# Engineering a nanobody against a HicB family antitoxin

The target was a type II toxin-antitoxin system HicB family antitoxin from Peptoniphilaceae.

Target sequence: MAISQDVKAYPIYLKKIDGFYAVWNDSIPIATQGKTLEEALYMAKDAIELMAYDAFCNGEKIIDPDENVETEDDYDFKNFVVCDLYRYVRLDNENKVKKNCTIPESLAKAAENRGINFSKVLTYALEKEMEMV

Starting nanobody, numbered sequentially: QVQLQESGGGLVQAGGSLRLSCAASGTISRFDSTGWYRQAPGKERELVASINNHGRTLYADSVKGRFTISRDNAKNTVYLQMNSLKPEDTAVYYCAVMEVRPKKKKKFEIYWGQGTQVTVSS

Modelled complex:
């Protein structure tokens, strides 16, 4: 079952420093760097996507972009990076846990007789409840 | 305030190894990034490697495969393992933290260490 994409453009600020670029966003509090502009943009995208993953894992809302956010810090460029907010959730496919639950016996038997994969059904139901699909 | 202290530099023969440490005296935010930079005489400072609090790393092409950056959160310390050292790796190595502090008017700051000398002899 594929998790829906939640793709948003986030503003970032860049400043050229000797031999690298510093990158930050005040409303999405990330700070990172890159040797080149391309690397700095990639690292900013990655930092925001990791922030989204961290928020997901902690049950927190992902901070939405604010196109009109300003910074009081000196910068050379304002840019936008396109972020896939569920990228790391989709990549996290090796971290599975067991959860014990109770369901009606007749339903369990009927499901078993039809060869239903309980884990797959439960995973999809949870994804739908969390509005990921 | 974050204060940074580099250590682990020194003189080593080509092909040798060194491990640099960058100890921070404050809490580094979970979204901040720590980098190692170097500056050889007469050259501009360049980014060598960086790591964020989620373990994402970046390396300069000249050190890929030879250097490894890592973080020990319990010790609030970032390491640079430098293997297969070459004379062109000779430089002063600096660590820096890129930080955004949400409760300040000037939120973005760069904190630099004082540097540690690495010299690679042939």
């Amino acid at each position: 079952m594929a998790i829906s994409q939640d793709v948003k453009a986030y503003p970032i600020y860049l400043k050229k420093i000797d031999g690298f670029y510093a990158v930050w966003n005040d409303s999405i509090p990330i700070a990172t760097q890159g040797k080149t502009l391309e690397e700095a943009l990639y690292m900013a995208k990655d930092a925001i996507e990791l922030m989204a993953y961290d928020a997901f894992c902690n049950g927190e809302k992902i901070i939405d972009p604010d196109e009109n956010v300003e910074t009081e810090d000196d910068y050379d460029f304002k840019n936008f990076v396109v972020c896939d907010l569920y990228r790391y959730v989709r990549l996290d496919n090796e971290n599975k846990v067991k959860k014990n639950c109770t369901i009606p016996e007749s339903l369990a038997k009927a499901a078993e007789n039809r060869g239903i994969n309980f884990s797959k059904v439960l995973t999809y139901a949870l994804e739908k409840e969390m509005e990921m699909v | 305030q974050v204060q940074l202290q580099e250590s682990g530099g020194g003189l080593v023969q080509a092909g040798g190894s060194l491990r640099l440490s960058c100890a921070a005296s404050g809490t580094i935010s979970r979204f901040d990034s720590t980098g190692w930079y170097r500056q050889a005489p007469g050259k501009e400072r360049e980014l060598v490697a960086s790591i964020n609090n989620h373990g994402r790393t970046l390396y300069a092409d000249s050190v890929k495969g030879r250097f490894t950056i890592s973080r020990d959160n319990a010790k609030n310390t970032v390491y640079l393992q430098m293997n297969s050292l070459k004379p062109e790796d000779t430089a002063v190595y600096y660590c820096a933290v890129m930080e955004v502090r949400p409760k300040k008017k000037k939120k973005f700051e760069i904190y630099w260490g004082q540097g540690t000398q690495v010299t690679v002899s042939s």

All structures and binding outcomes here were predicted computationally; none was measured experimentally.

## CDR3 and the neighboring loops

The first mutant combined F31Y, H54D and F108Y. In the parent sequence, F31 touched target P29, I30 and M51, and H54 touched target L50. F108 lay against target A22, W24, A31 and D73, its backbone hydrogen-bonding to D73. The substitutions greatly reduced predicted affinity. No reliable complex emerged, so the cause was unclear, although all three added polarity beside hydrophobic surfaces.

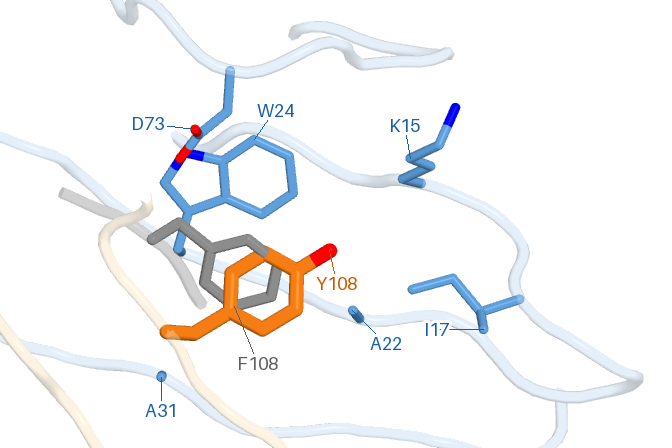
F108Y is shown near target A22, W24, A31 and D73, with the old side chain gray, the new one orange and target residues blue. Dashes in these pictures mark polar contacts in a single prediction; the discussion ignores those that don't recur across predictions.

S50N and F108H changed a CDR2 serine touching target Q33 and the ring beside target W24. The result was weaker predicted binding. The nanobody could not be placed with confidence; histidine may have been too polar, or asparagine too large.

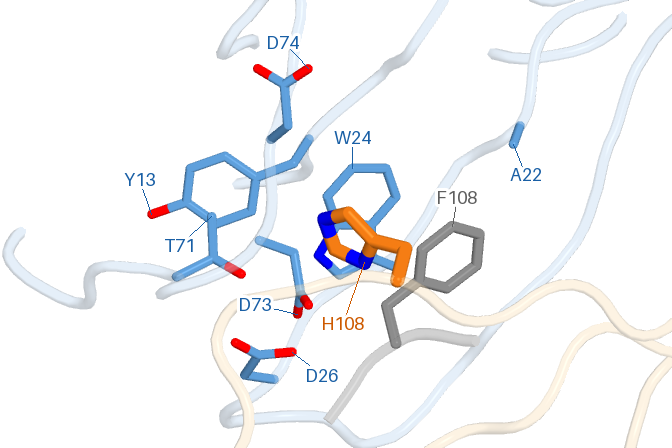
F108H is overlaid on the parent pose near target A22, W24 and D73.

Next came F108G, which removed the ring lying against target A22, W24, A31 and D73. It severely hurt predicted binding and left no dependable pose. This single substitution suggested that the ring anchored CDR3, although glycine might also have loosened the loop.

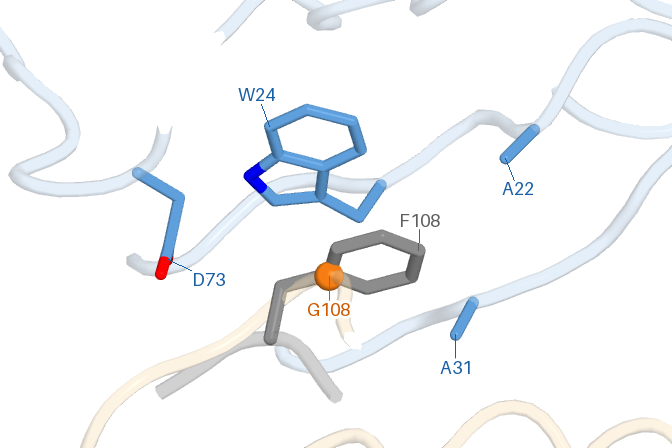
F108G is overlaid on the parent pose near target A22, W24, A31 and D73.

M98R and V100I altered two CDR3 residues: M98 contacted target F20, A22 and Q33, and V100 contacted target W24, P29 and A31. With this pair, affinity was expected to fall sharply. The new contacts were uncertain, but burying a charged arginine in a largely nonpolar site was a plausible cause.

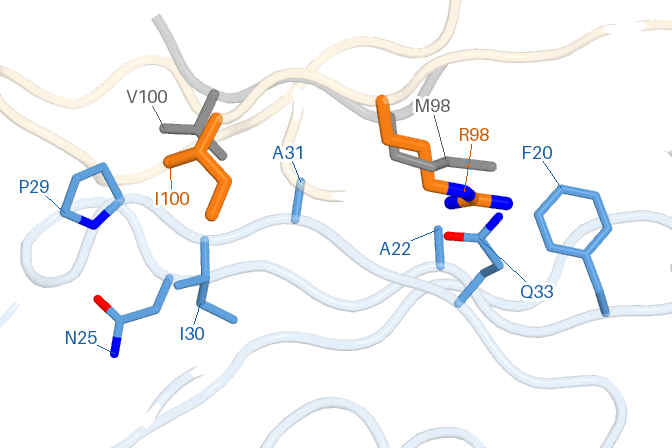
M98R and V100I are overlaid on the parent pose near target F20, A22, P29 and Q33.

V100F and F108Y enlarged two side chains that shared target W24 and A31. The predicted verdict was worse binding. No convincing pose resulted; the added bulk may have crowded this patch.

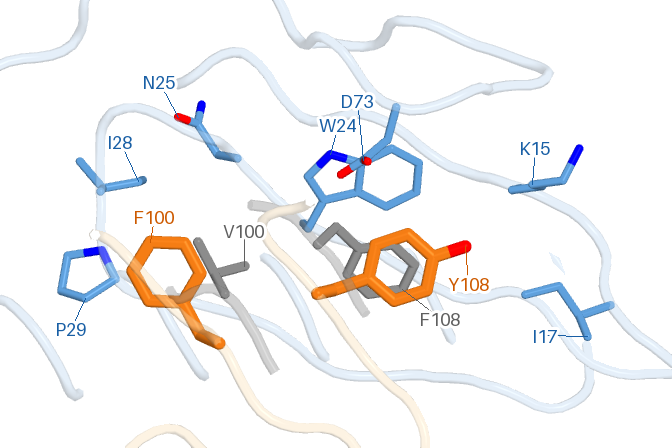
V100F and F108Y appear with target I17, W24, P29 and D73.

Another mutant carried R30H, E99L and V100K. R30 had formed salt bridges with target D54 and E60, E99 had grazed target A31, and V100 had rested on target W24, P29 and A31. In the prediction, this mutant underperformed the parent sequence. Its placement was unresolved, leaving lost charge pairing and a lysine on hydrophobic surface as possible explanations.

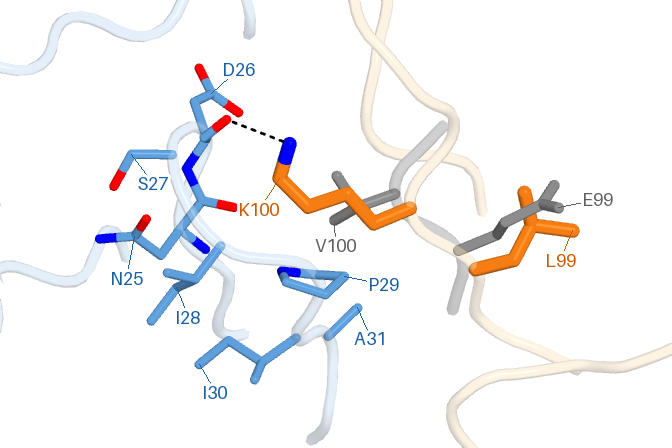
V100K and E99L appear with target D26, P29 and A31.

## Contacts with the target helices and the D73 loop

H54K, R56H and K106Y were made together. H54 had touched target L50, and K106 target D73. R56 had lain against target M43, with a salt bridge to target D46 and a hydrogen bond to target Y88. The substitutions reduced predicted affinity, so the starting nanobody remained the parent sequence. Without a trustworthy complex, loss of the salt bridge was only a candidate cause.

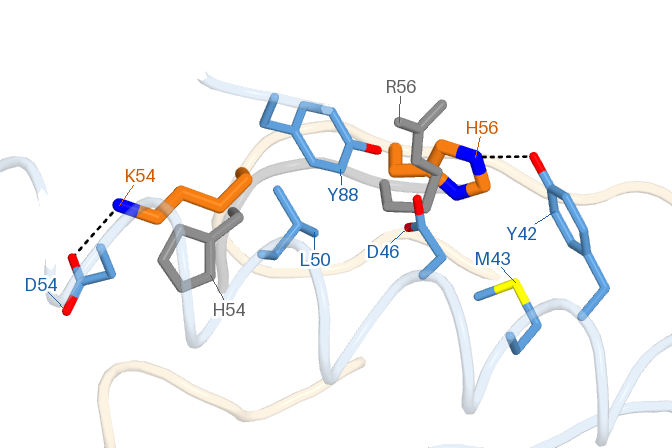
R56H and H54K appear with target M43, D46, L50 and Y88.

K107R replaced a CDR3 lysine that touched target D26 and hydrogen-bonded through its backbone to target D73. It produced much tighter predicted binding and was carried forward. R107 kept both contacts and added a hydrogen bond to the target D26 backbone, perhaps because arginine offers more donor groups. Elsewhere, binder R45 gained a salt bridge with target D18 and binder D32 met target I30, while binder R30 and F31 lost contacts. The benefit may therefore have involved a wider resettling.

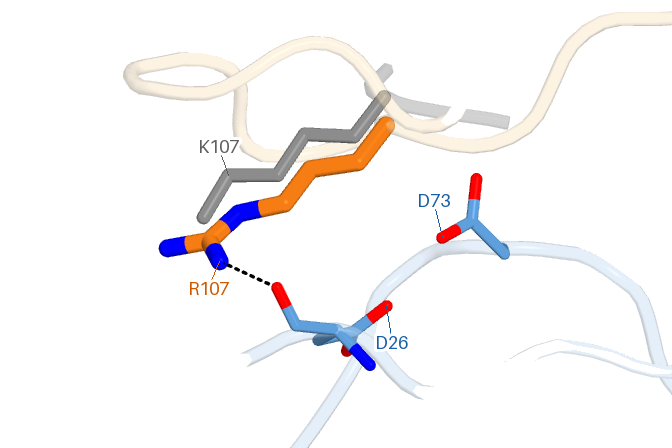
K107R appears with target D26 and D73.

The next substitution, R56T, shortened the CDR2 arginine that now bridged to target D46, touched target L50 and hydrogen-bonded to target Y88. It greatly hurt predicted binding. T56 hydrogen-bonded to target D46 but lost the other partners, and binder E44 and R45 lost contacts at target D18 and G19. Arginine's charge and reach probably both mattered.

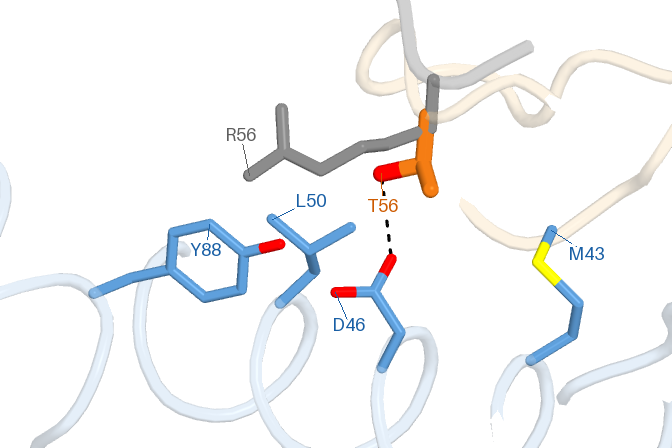
R56T appears with target M43, D46, L50 and Y88.

## CDR1 and the target strand

S33T and K106R changed S33, which touched target T32 and hydrogen-bonded to target Q33, and K106, which only brushed target E72 and D73. With these substitutions, affinity was expected to drop steeply. No reliable pose remained. Threonine's extra methyl might have crowded the strand, but its effect could not be separated from that of K106R.

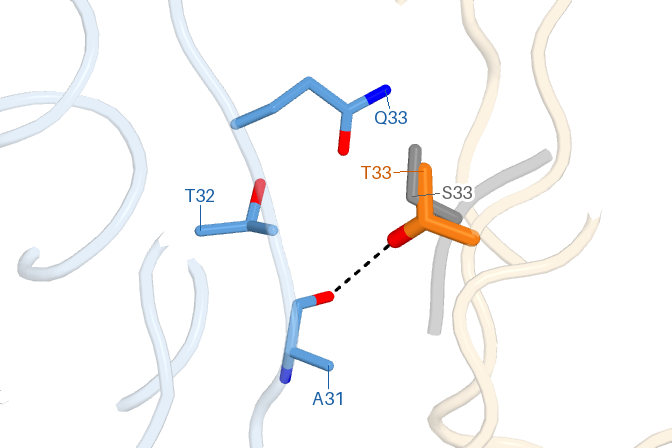
S33T appears with target A31, T32 and Q33.

R30K, F31G and D32S rewrote part of CDR1. R30 and F31 now lacked persistent contacts, whereas D32 rested on target I30 and A31. The predicted verdict was better binding, and all three joined the parent sequence. K30 touched target M51, S32 skimmed target A31, and the backbones of binder G31 and S33 both hydrogen-bonded to that of target A31. Smaller side chains may have helped the loop pair with the strand, though no substitution could be credited individually.

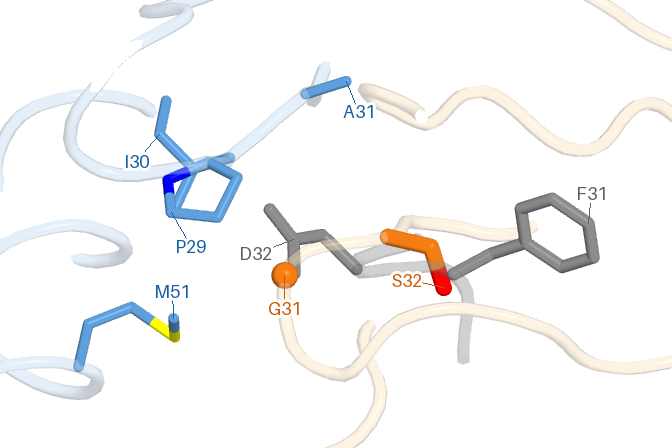
D32S and F31G appear with target P29, I30, A31 and M51.

S32V and N52M replaced residues in only marginal contact with target A31 and L50, respectively. As modelled, the mutant underperformed the parent sequence. V32 settled against target A31 and M52 against target A47, but binder L47 and S50 lost packing with target G34 and Q33. The new hydrophobic contacts may have disturbed the fit farther along the strand.

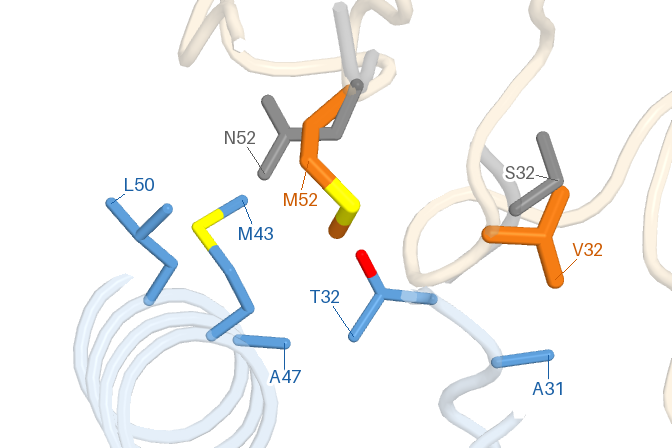
N52M and S32V appear with target A31, A47 and L50.

S33D placed a charge where serine had touched target T32 and hydrogen-bonded to target A31 and Q33. The substitution reduced predicted affinity. D33 retained those interactions and added a hydrogen bond to target T32, yet binder L47 and S50 again lost packing. Stripping water from the carboxylate may have cost more than the extra bond returned.

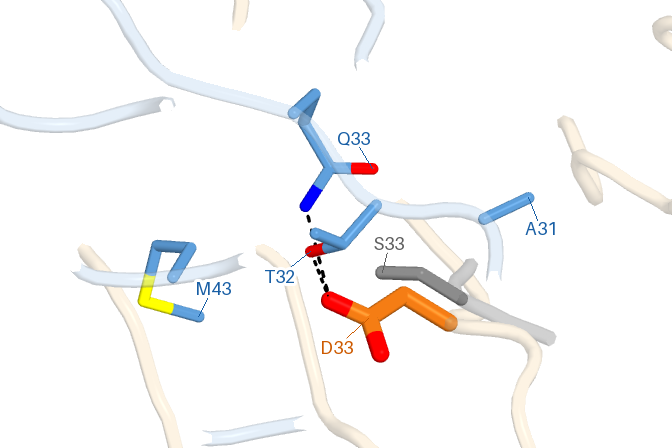
S33D appears with target A31, T32, Q33 and M43.

## The L50 helix and the adjoining strands

G31F, H54Y and K106T spanned all three loops. G31 had paired with the target A31 backbone, H54 had touched target L50 and hydrogen-bonded to target D54, and K106 had touched target D73. The result was far weaker predicted binding. The replacements preserved those contacts, and F31 added packing on target P29, I30, M51 and D54. Local contacts thus did not explain the decline, although binder R45 lost contacts with target D18 and G19.

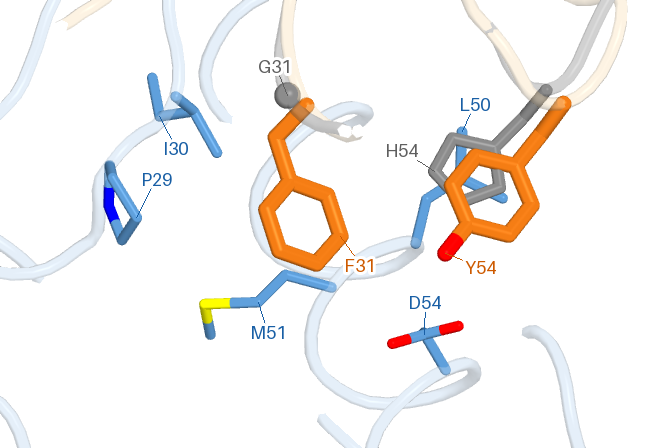
G31F and H54Y appear with target P29, I30, L50, M51 and D54.

Next came H54F and M98L, replacing the histidine beside target L50 and D54 and the methionine against target F20, A22 and Q33. The pair helped predicted binding and was retained. F54 gave up the hydrogen bond but lay against target L50, M51 and D54, while L98 exchanged target F20 for A31. A better nonpolar fit at either site could have been responsible.

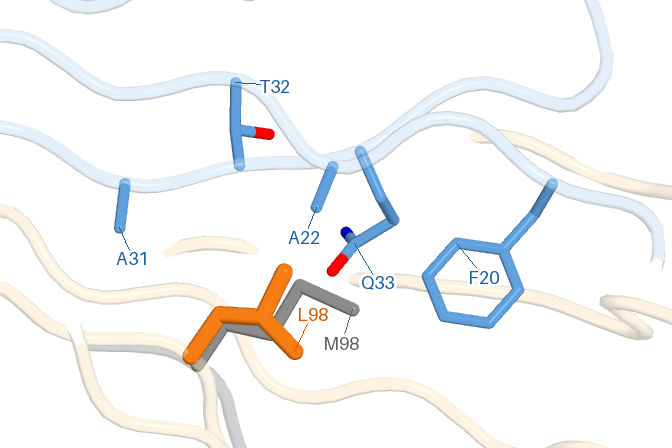
M98L appears with target F20, A22, A31 and Q33.

## The whole interface

The best design carried R30K, F31G, D32S, H54F, M98L and K107R, and was predicted to bind far better than the starting nanobody, with a confidently modelled interface.

Final sequence: QVQLQESGGGLVQAGGSLRLSCAASGTISKGSSTGWYRQAPGKERELVASINNFGRTLYADSVKGRFTISRDNAKNTVYLQMNSLKPEDTAVYYCAVLEVRPKKKKRFEIYWGQGTQVTVSS

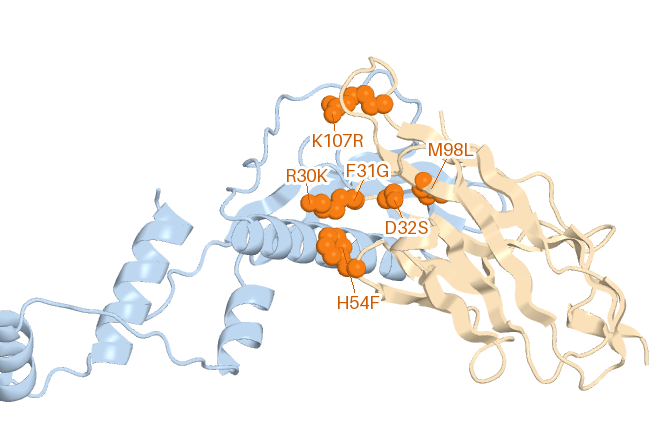
The final complex shows the target in pale blue and the binder in pale orange, with substituted side chains as orange spheres.

The predictions favored nonpolar CDR3 side chains over target A22, W24, P29 and A31, supplied by binder L98, V100 and F108. They also favored arginine at binder positions 56 and 107, reaching target D46 and the target D26 backbone, respectively. Single substitutions supported F108, both arginines and a small, neutral S33 beside target Q33.

Support for the other loop positions came only from combinations: a compact G31 and S32 that allowed backbone pairing with target A31, K30 near target M51 and D54, and F54 over target L50 and M51. The framework completed the modelled interface, with Y37 and W112 on target F20 and R45 paired with target D18.

The predictions disfavored shortening binder R56, removing the F108 ring or charging position 33, as well as mutants that brought charge, polarity or extra bulk to the hydrophobic CDR3 patch. Additional local contacts did not improve predicted binding in mutants that gave up framework contacts elsewhere.